Nanobody design against a PH domain-containing protein from Arenimonas

The starting design is a 116-residue nanobody (VHH) set against a patch of strands and loops on an Arenimonas PH domain-containing protein, of which the sequence here may be a single domain. All structures and binding outcomes below are computed predictions, and none comes from an assay. Residues are numbered sequentially along each chain, not by an antibody scheme.

Target: MDERDEWLTRLRKMRLSWPVRCARTFTPEEMARLSEGLWPASLEDRWVVWHDAGLLRAWRGATGECIYEAELTVDDGGAGHCRILRVCDEPDMYTRSAADAGELDRFEGVLALLLGRRREAAA

Starting design: QVQLVESGGGLVRTGGSLRLSCAASGSNVDIFPAKWYRQAPGLQREWIATIPKGRPNEYASSVEGRFTGSRENEETVYLYLNNLEPEDTAVYYCEVFDLPSEEFYWGQGTQVTVSS

Modelled complex:
């Protein structure tokens, strides 16, 4: 069983969610990287990030709980567009920021774990 | 198609009160959550209150204790502004998420002016 298959057996779907307006866009190159996903080698407190079938999700590695879920639409040029970021709304699992901007900032930090090469290249 | 209208703004003296209204209209409207923002001239838009369904409201520290949100029904929420100060002068905006359409809506805002 490869590393990704092992992760997939533990990752959970989001149950209760809080909707946050999102205007994040992804280049076709970023979309390809999101589809490859971020699959850490250990179960320590790290993130799993993966886009599959129009849904970009981020999970806590330690618990397998889905903290972020974004519905992406792909335009004719292959760029991805997010209009809703759904944030886990179960206080026992995740403490959501009162201000939506705080969650958007945290989501960007999580995405940077996978897309950091793009950030370095853009400098 | 949902239309969102903020109303209830106006000119009020320091220490006064206003009730702002955020009303959504359309077929089969059910808003959740409703979020209040304000923007003073030359400043960035500031989140001030969130009115969910069936859970306690959330407030920014700048307005907590003075502003109170309430939900009338699936289409309408209010923001009661009490003990107003000149620093509360701003355009107040409501942003809502409509559950059936899964879309965000906002209006053109309502002006609140607090005089000395």
């Amino acid at each position: 069983m490869d590393e990704r298959d092992e992760w997939l057996t533990r990752l959970r779907k989001m149950r209760l969610s809080w909707p946050v307006r999102c205007a994040r866009t992804f280049t076709p190159e970023e979309m390809a990287r999101l589809s490859e996903g971020l699959w850490p080698a250990s179960l320590e407190d790290r993130w799993v990030v993966w886009h599959d079938a129009g849904l970009l999700r981020a999970w806590r590695g330690a618990t397998g709980e889905c903290i972020y879920e974004a519905e992406l639409t792909v335009d004719d040029g292959g760029a991805g567009h997010c209009r809703i970021l759904r944030v886990c709304d179960e206080p026992d699992m995740y403490t959501r920021s009162a201000a939506d901007a705080g969650e958007l900032d945290r989501f960007e930090g999580v995405l940077a774990l996978l897309l950091g090469r793009r950030r370095e290249a853009a400098a | 198609q949902v239309q969102l209208v903020e109303s209830g703004g106006g000119l009020v003296r320091t220490g006064g009160s206003l009730r702002l209204s955020c009303a959504a209209s359309g077929s089969n409207v059910d808003i959740f959550p409703a979020k209040w923002y304000r923007q003073a001239p030359g400043l960035q838009r500031e989140w001030i209150a969130t009115i969910p369904k069936g859970r306690p409201n959330e407030y920014a520290s700048s307005v907590e204790g003075r502003f109170t949100g309430s939900r009338e029904n699936e289409e309408t929420v209010y923001l009661y502004l009490n003990n107003l100060e000149p620093e509360d002068t701003a355009v107040y905006y409501c942003e809502v998420f409509d559950l059936p359409s899964e879309e965000f809506y906002w209006g053109q805002g309502t002006q609140v002016t607090v005089s000395s």

The binder's Phe32, Pro33 and Lys35 in CDR1, and Thr50, Pro52 and Arg55 in CDR2, gather around the target's Trp18. In CDR3, Phe97 rests on the target's Pro19 and Ile84, and Phe104 lies across its Pro19, Val20 and Arg21. Salt bridges link the binder's Lys35, Arg55 and Glu58 to the target's Asp100, Asp89 and Arg96, respectively, and the binder's Glu95, Glu102 and Glu103 to the target's Arg21, Arg86 and Arg83. Each candidate is built from, and compared with, the best design so far, called the working design.

1. Predicted affinity class for R55K/E58Y/F104D: severely compromised. The candidate has no reliable pose, so its contacts cannot be read. It shortens the binder side chain that pairs with the target's Asp89, removes the acid that pairs with Arg96, and puts a charge where a ring covered Pro19, Val20 and Arg21. Any of these could contribute, and the starting design stays.

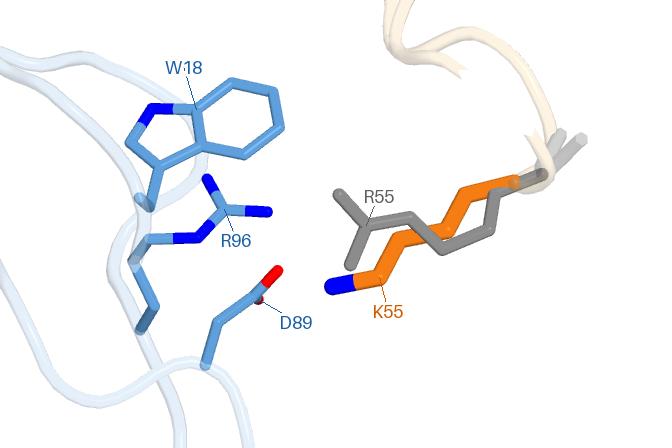
R55K near the target's Trp18, Asp89 and Arg96, with the candidate laid onto the earlier pose; in the close-ups, old side chains are gray, new ones orange and target residues blue. Throughout, dashed lines are the polar contacts of just the one model drawn; the text follows the consensus of the predictions, so the two can differ.

2. Our model estimates that P33Y boosts binding. Like the proline, Tyr33 in CDR1 packs against the target's Trp18 and Pro19, but it also hydrogen-bonds to the Pro19 backbone. The binder's Lys35 gives up its own bond to that backbone and its contact with Trp18, and Glu58 leaves the target's Ala98. A large ring anchored by a polar bond appears to outweigh these losses. P33Y enters the working design.

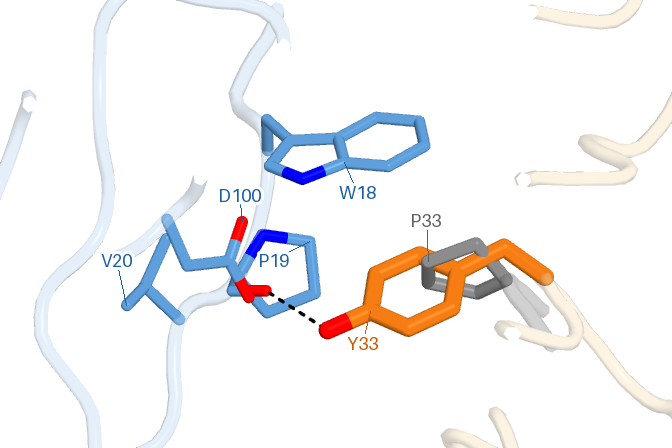
P33Y with the target's Trp18, Pro19, Val20 and Asp100.

3. Carrying K53E, the binder is predicted to bind less well than the working design. Lys53 in CDR2 has no stable contact with the target, whereas Glu53 forms salt bridges with the target's Arg117 and Arg119 in a different pose. The charge reversal may draw the binder toward a less favorable arrangement, so new salt bridges need not mean progress. The change is dropped.

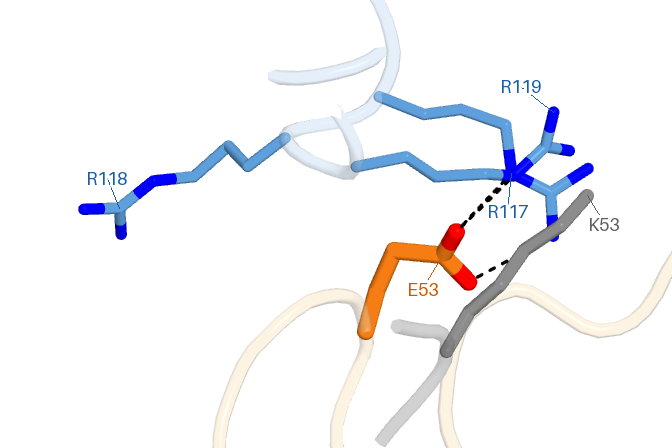
K53E with the target's Arg117, Arg118 and Arg119, the old binder laid onto the new pose.

4. Predicted affinity class for K35T/T50I/F97Y: essentially unaltered. Thr35 loses the lysine's salt bridge to the target's Asp100, and the binder's Tyr33 gains a hydrogen bond to that acid. Ile50 packs on Trp18 as threonine did. Tyr97 keeps the target's Pro19 and trades Ile84 for a hydrogen bond to Arg86, while the binder's Glu102 loses its backbone bond to Arg83. Gains and losses may cancel, and none of the changes is kept.

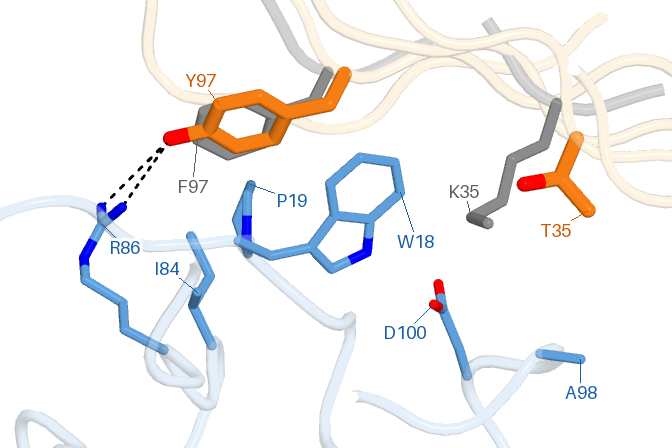
F97Y and K35T with the target's Trp18, Pro19, Ile84, Arg86, Ala98 and Asp100.

5. The model estimates that R55Y diminishes binding. Arg55 in CDR2 forms a salt bridge with the target's Asp89, although it also sits near the like-charged Arg96. Tyr55 makes no lasting contact. Losing the Asp89 partner seems to cost more than relief from repulsion returns, and the arginine stays.

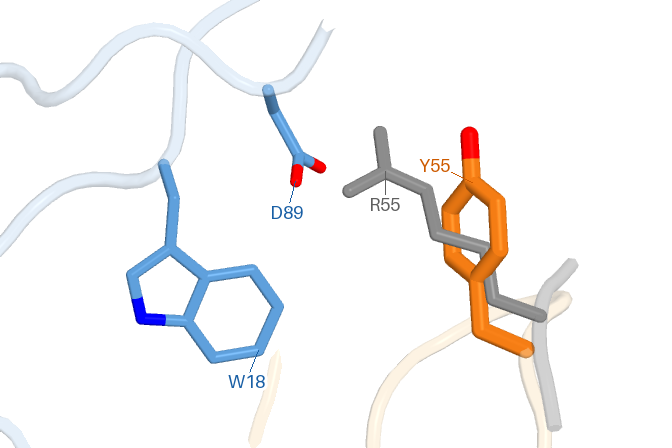
R55Y with the target's Trp18 and Asp89.

6. With Y33F/P52R/E102D, predicted binding falls far below that of the working design. Phe33 still packs on the target's Trp18 and Pro19 but cannot hydrogen-bond to the backbone. Arg52 keeps the proline's contact with Trp18 and adds a salt bridge to Asp89, and Asp102 retains the glutamate's links to Arg83 and Arg86. The missing hydroxyl is a plausible cause, though this candidate alone cannot establish that. The set is discarded.

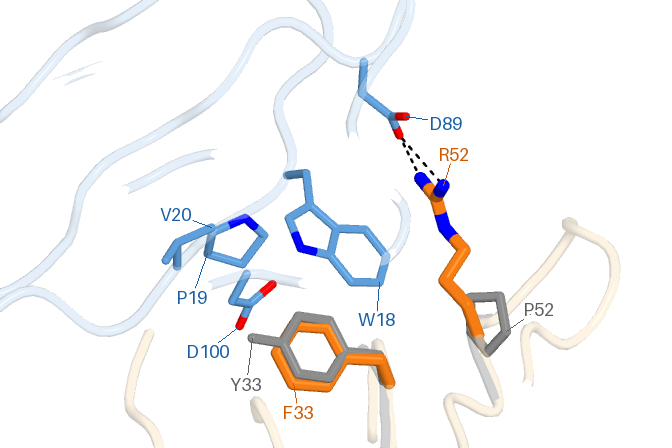
Y33F and P52R with the target's Trp18, Pro19, Val20, Asp89 and Asp100.

7. Predicted affinity class for K35R: compromised. Arginine preserves the salt bridge to the target's Asp100 but loses the lysine's packing against it. The bulkier guanidinium group may fit poorly beside the binder's Tyr33, even with the right charge. Lys35 remains.

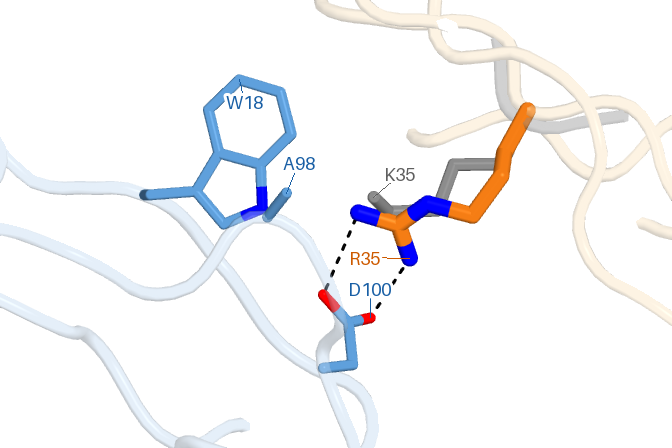
K35R with the target's Trp18, Ala98 and Asp100.

8. By the model's estimate, Y33F alone sharply diminishes binding. The ring still meets the target's Trp18 and Pro19, and the only contact lost is the hydrogen bond to the Pro19 backbone. This points to the tyrosine hydroxyl as an anchor, and its removal could be enough to explain candidate 6. The working design keeps Tyr33.

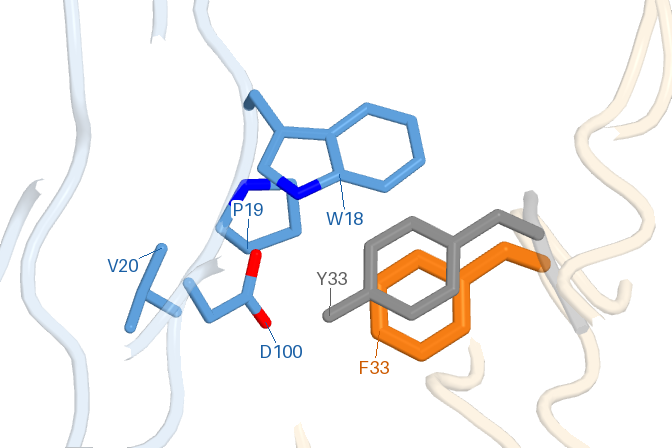
Y33F with the target's Trp18, Pro19, Val20 and Asp100.

9. Carrying F104Q, the binder is greatly impaired in predicted binding. Phe104 in CDR3 covers the target's strand at Pro19, Val20 and Arg21, and with glutamine there the model finds no dependable pose. A flexible polar side chain probably cannot replace a flat, nonpolar face on this surface. The same loss may underlie candidate 1, and Phe104 stays.

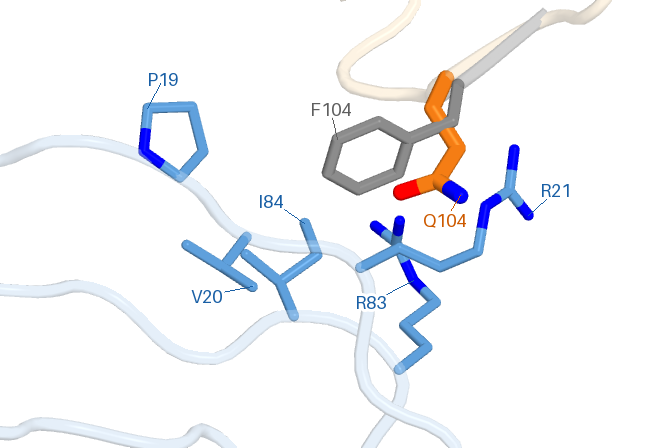
F104Q laid onto the earlier pose, with the target's Pro19, Val20, Arg21, Arg83 and Ile84.

10. Computed affinity class for F32M/T50V/E102D: compromised. Met32 contacts the target's Trp18 and Pro19 as phenylalanine did, and Val50 stays on Trp18. Asp102 holds the salt bridge to Arg86 but loses the backbone bond to Arg83. That loss, or weaker aromatic packing at binder position 32, could matter, but the effects cannot be separated. Nothing is carried forward.

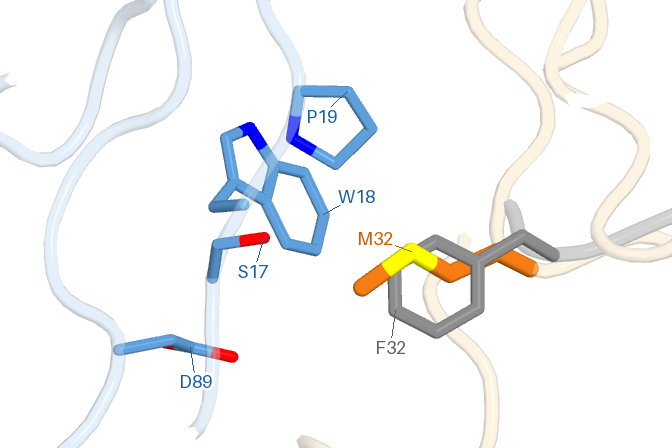
F32M with the target's Ser17, Trp18, Pro19 and Asp89.

11. Our model estimates that R55H leaves binding about the same. His55 replaces the salt bridge to the target's Asp89 with a hydrogen bond, packs against Trp18, and no longer sets a positive charge near Arg96. Taken with R55Y, this suggests that the position needs to engage Asp89 but can do so without a full charge. With no clear gain, Arg55 is retained.

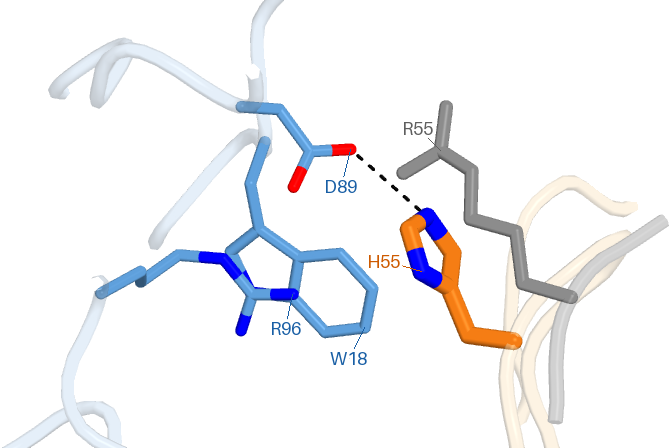
R55H with the target's Trp18, Asp89 and Arg96.

12. Carrying K35N, the binder is predicted to bind better than the working design. Asn35 exchanges the salt bridge to the target's Asp100 for a hydrogen bond, and the binder's Tyr33 now packs against and hydrogen-bonds to Asp100 too. Framework Trp47 gains contact with the target's Ala99, while Glu102 loses its backbone bond to Arg83. A shorter side chain seems to make room for the tyrosine. Threonine allowed a similar tyrosine bond in candidate 4, but only asparagine also reaches the acid itself. K35N joins the working design.

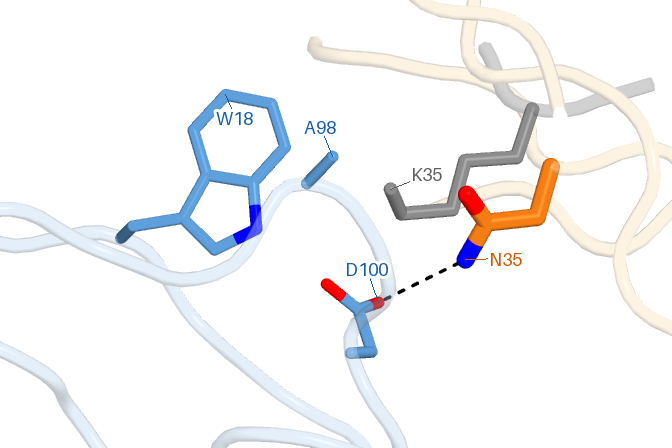
K35N with the target's Trp18, Ala98 and Asp100.

13. Predicted affinity class for F97Y/L99K/E102D: improved. Within CDR3, Tyr97 stays on the target's Pro19 but leaves Ile84, and neither leucine nor lysine at binder position 99 makes a steady contact. Glu102 paired only with the target's Arg86, whereas Asp102 pairs with Arg83 as well and restores the backbone bond to it. The shorter acid may suit these arginines, but it also appeared in candidates 6 and 10, and no single change can be credited. All three are carried forward.

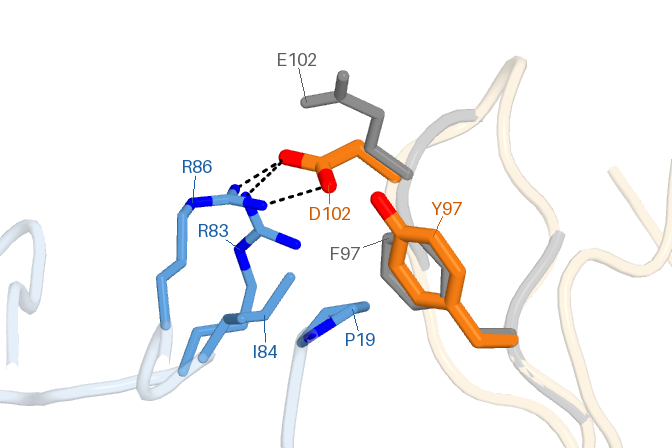
E102D and F97Y with the target's Pro19, Arg83, Ile84 and Arg86.

14. The model estimates that Y33P, a return to the starting residue, greatly diminishes binding. Proline still touches the target's Trp18 and Pro19, but the hydrogen bonds to the Pro19 backbone and Asp100 vanish, along with the packing on Asp100. The binder's Phe32 also slips off Pro19. The tyrosine appears to organize this part of CDR1, and it stays.

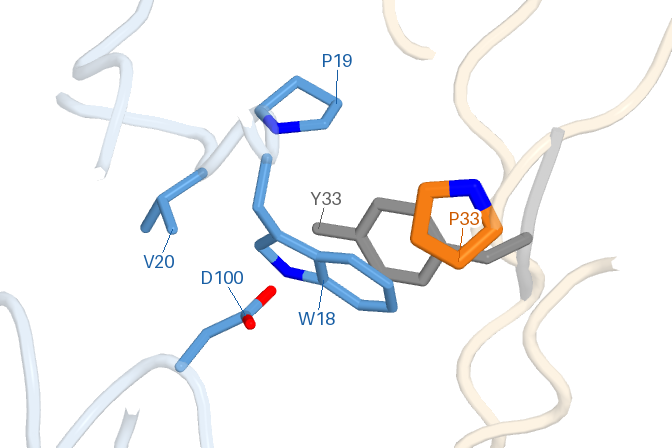
Y33P with the target's Trp18, Pro19, Val20 and Asp100.

15. With Y33L/D102Q/F104H, the binder is predicted to be far weaker than the working design. No trustworthy pose emerges. The changes remove the hydroxyl that bonds to the target's Pro19 and Asp100, neutralize the partner of Arg83 and Arg86, and put a smaller, polar ring where Phe104 covered Pro19, Val20, Arg21 and Ile84. Their shares in the loss are unknown, and all are dropped.

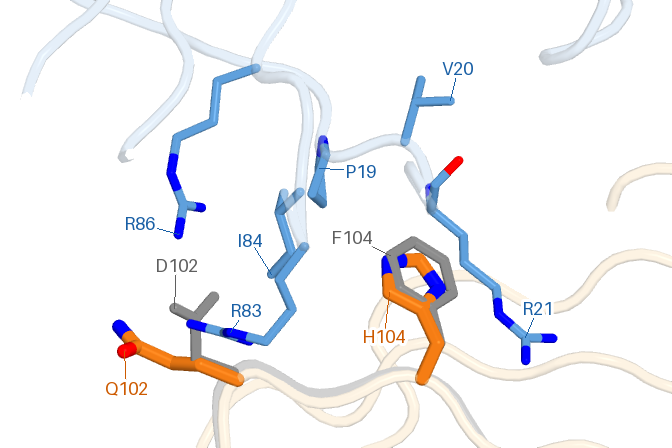
F104H and D102Q laid onto the earlier pose, with the target's Pro19, Val20, Arg21, Arg83, Ile84 and Arg86.

16. Predicted affinity class for Y33F, now in the updated working design: compromised. Phe33 keeps its packing on the target's Trp18 and Pro19 but loses the backbone hydrogen bond and all contact with Asp100. The binder's Phe32 also disengages from Trp18 and Pro19. The contacts do not explain why the drop is milder than in candidate 8, but both results favor the hydroxyl, and Tyr33 remains.

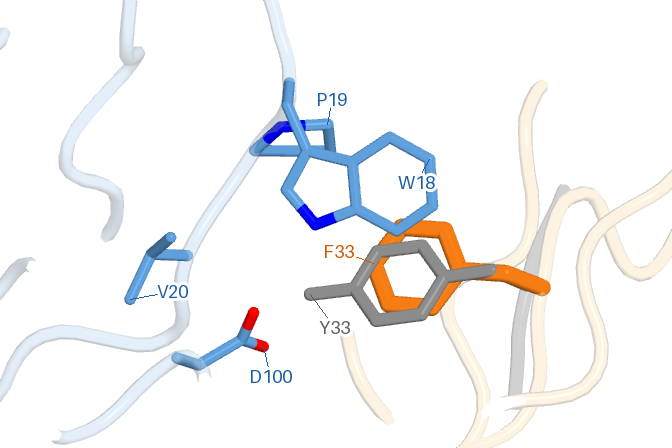
Y33F with the target's Trp18, Pro19, Val20 and Asp100.

17. Our model estimates that F32V/R55H/F104L weakens binding by a wide margin. The candidate cannot be placed with confidence. Since R55H was tolerated earlier, suspicion falls on the smaller aliphatic side chains that replace Phe32, over the target's Trp18 and Pro19, and Phe104, along the same strand. The working design is unchanged.

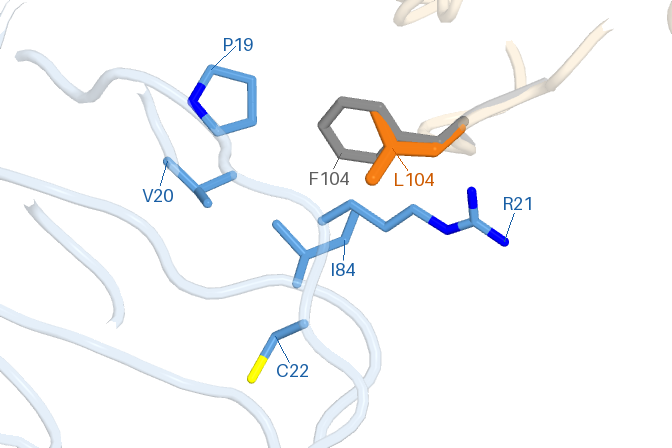
F104L laid onto the earlier pose, with the target's Pro19, Val20, Arg21, Cys22 and Ile84.

18. Carrying P52K/E103D/F104L, the binder is heavily impaired in predicted binding. Again the pose is too uncertain to give contacts. The changes replace a proline resting on the target's Trp18, shorten an acid paired with Arg83, and remove the Phe104 ring. The pattern suggests that hydrophobicity alone is insufficient at binder position 104, although leucine is never tested by itself. The set is not kept.

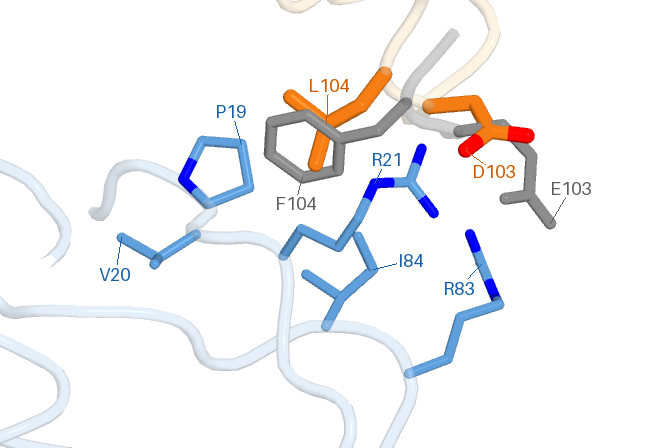
F104L and E103D with the target's Pro19, Val20, Arg21, Arg83 and Ile84.

The best design overall is candidate 13, which carries P33Y/K35N/F97Y/L99K/E102D. It is predicted to bind far better than the starting design, and its interface is modelled with confidence.

Final design: QVQLVESGGGLVRTGGSLRLSCAASGSNVDIFYANWYRQAPGLQREWIATIPKGRPNEYASSVEGRFTGSRENEETVYLYLNNLEPEDTAVYYCEVYDKPSDEFYWGQGTQVTVSS

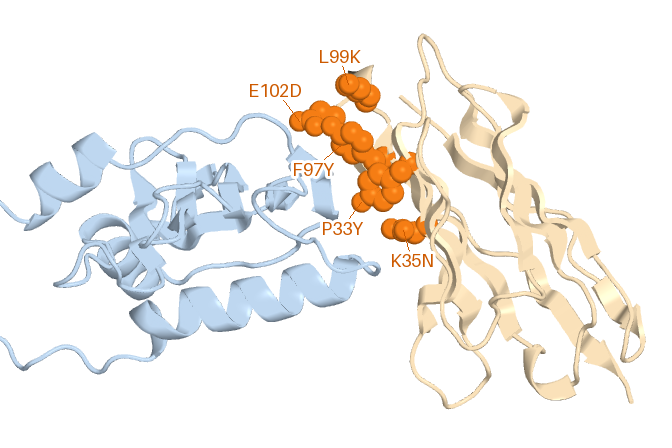
The final complex, with the target pale blue, the binder pale orange and the side chains that differ from the start as orange spheres.

The predictions favor a binder that covers the target's strand from Trp18 to Arg21 with aromatic rings. Binder position 33 does best with tyrosine, which packs on Trp18 and Pro19 while hydrogen-bonding to the Pro19 backbone and Asp100. Position 104 favors phenylalanine, spread over Pro19, Val20, Arg21 and Ile84. Phe32 and Tyr97 complete this cover, though neither is tested in isolation.

Around that core, the predictions favor a short, neutral hydrogen-bonding residue at binder position 35, with asparagine ahead of lysine and lysine ahead of arginine. Position 55 should engage the target's Asp89, as arginine and histidine both do. The final design also meets the target's Arg21, Arg83 and Arg86 with the acids Glu95, Asp102 and Glu103, whose individual value is unresolved. The predictions argue against removing the Tyr33 hydroxyl, replacing Phe104, losing the Asp89 contact, or placing glutamate at position 53, which comes with a different pose and weaker predicted binding.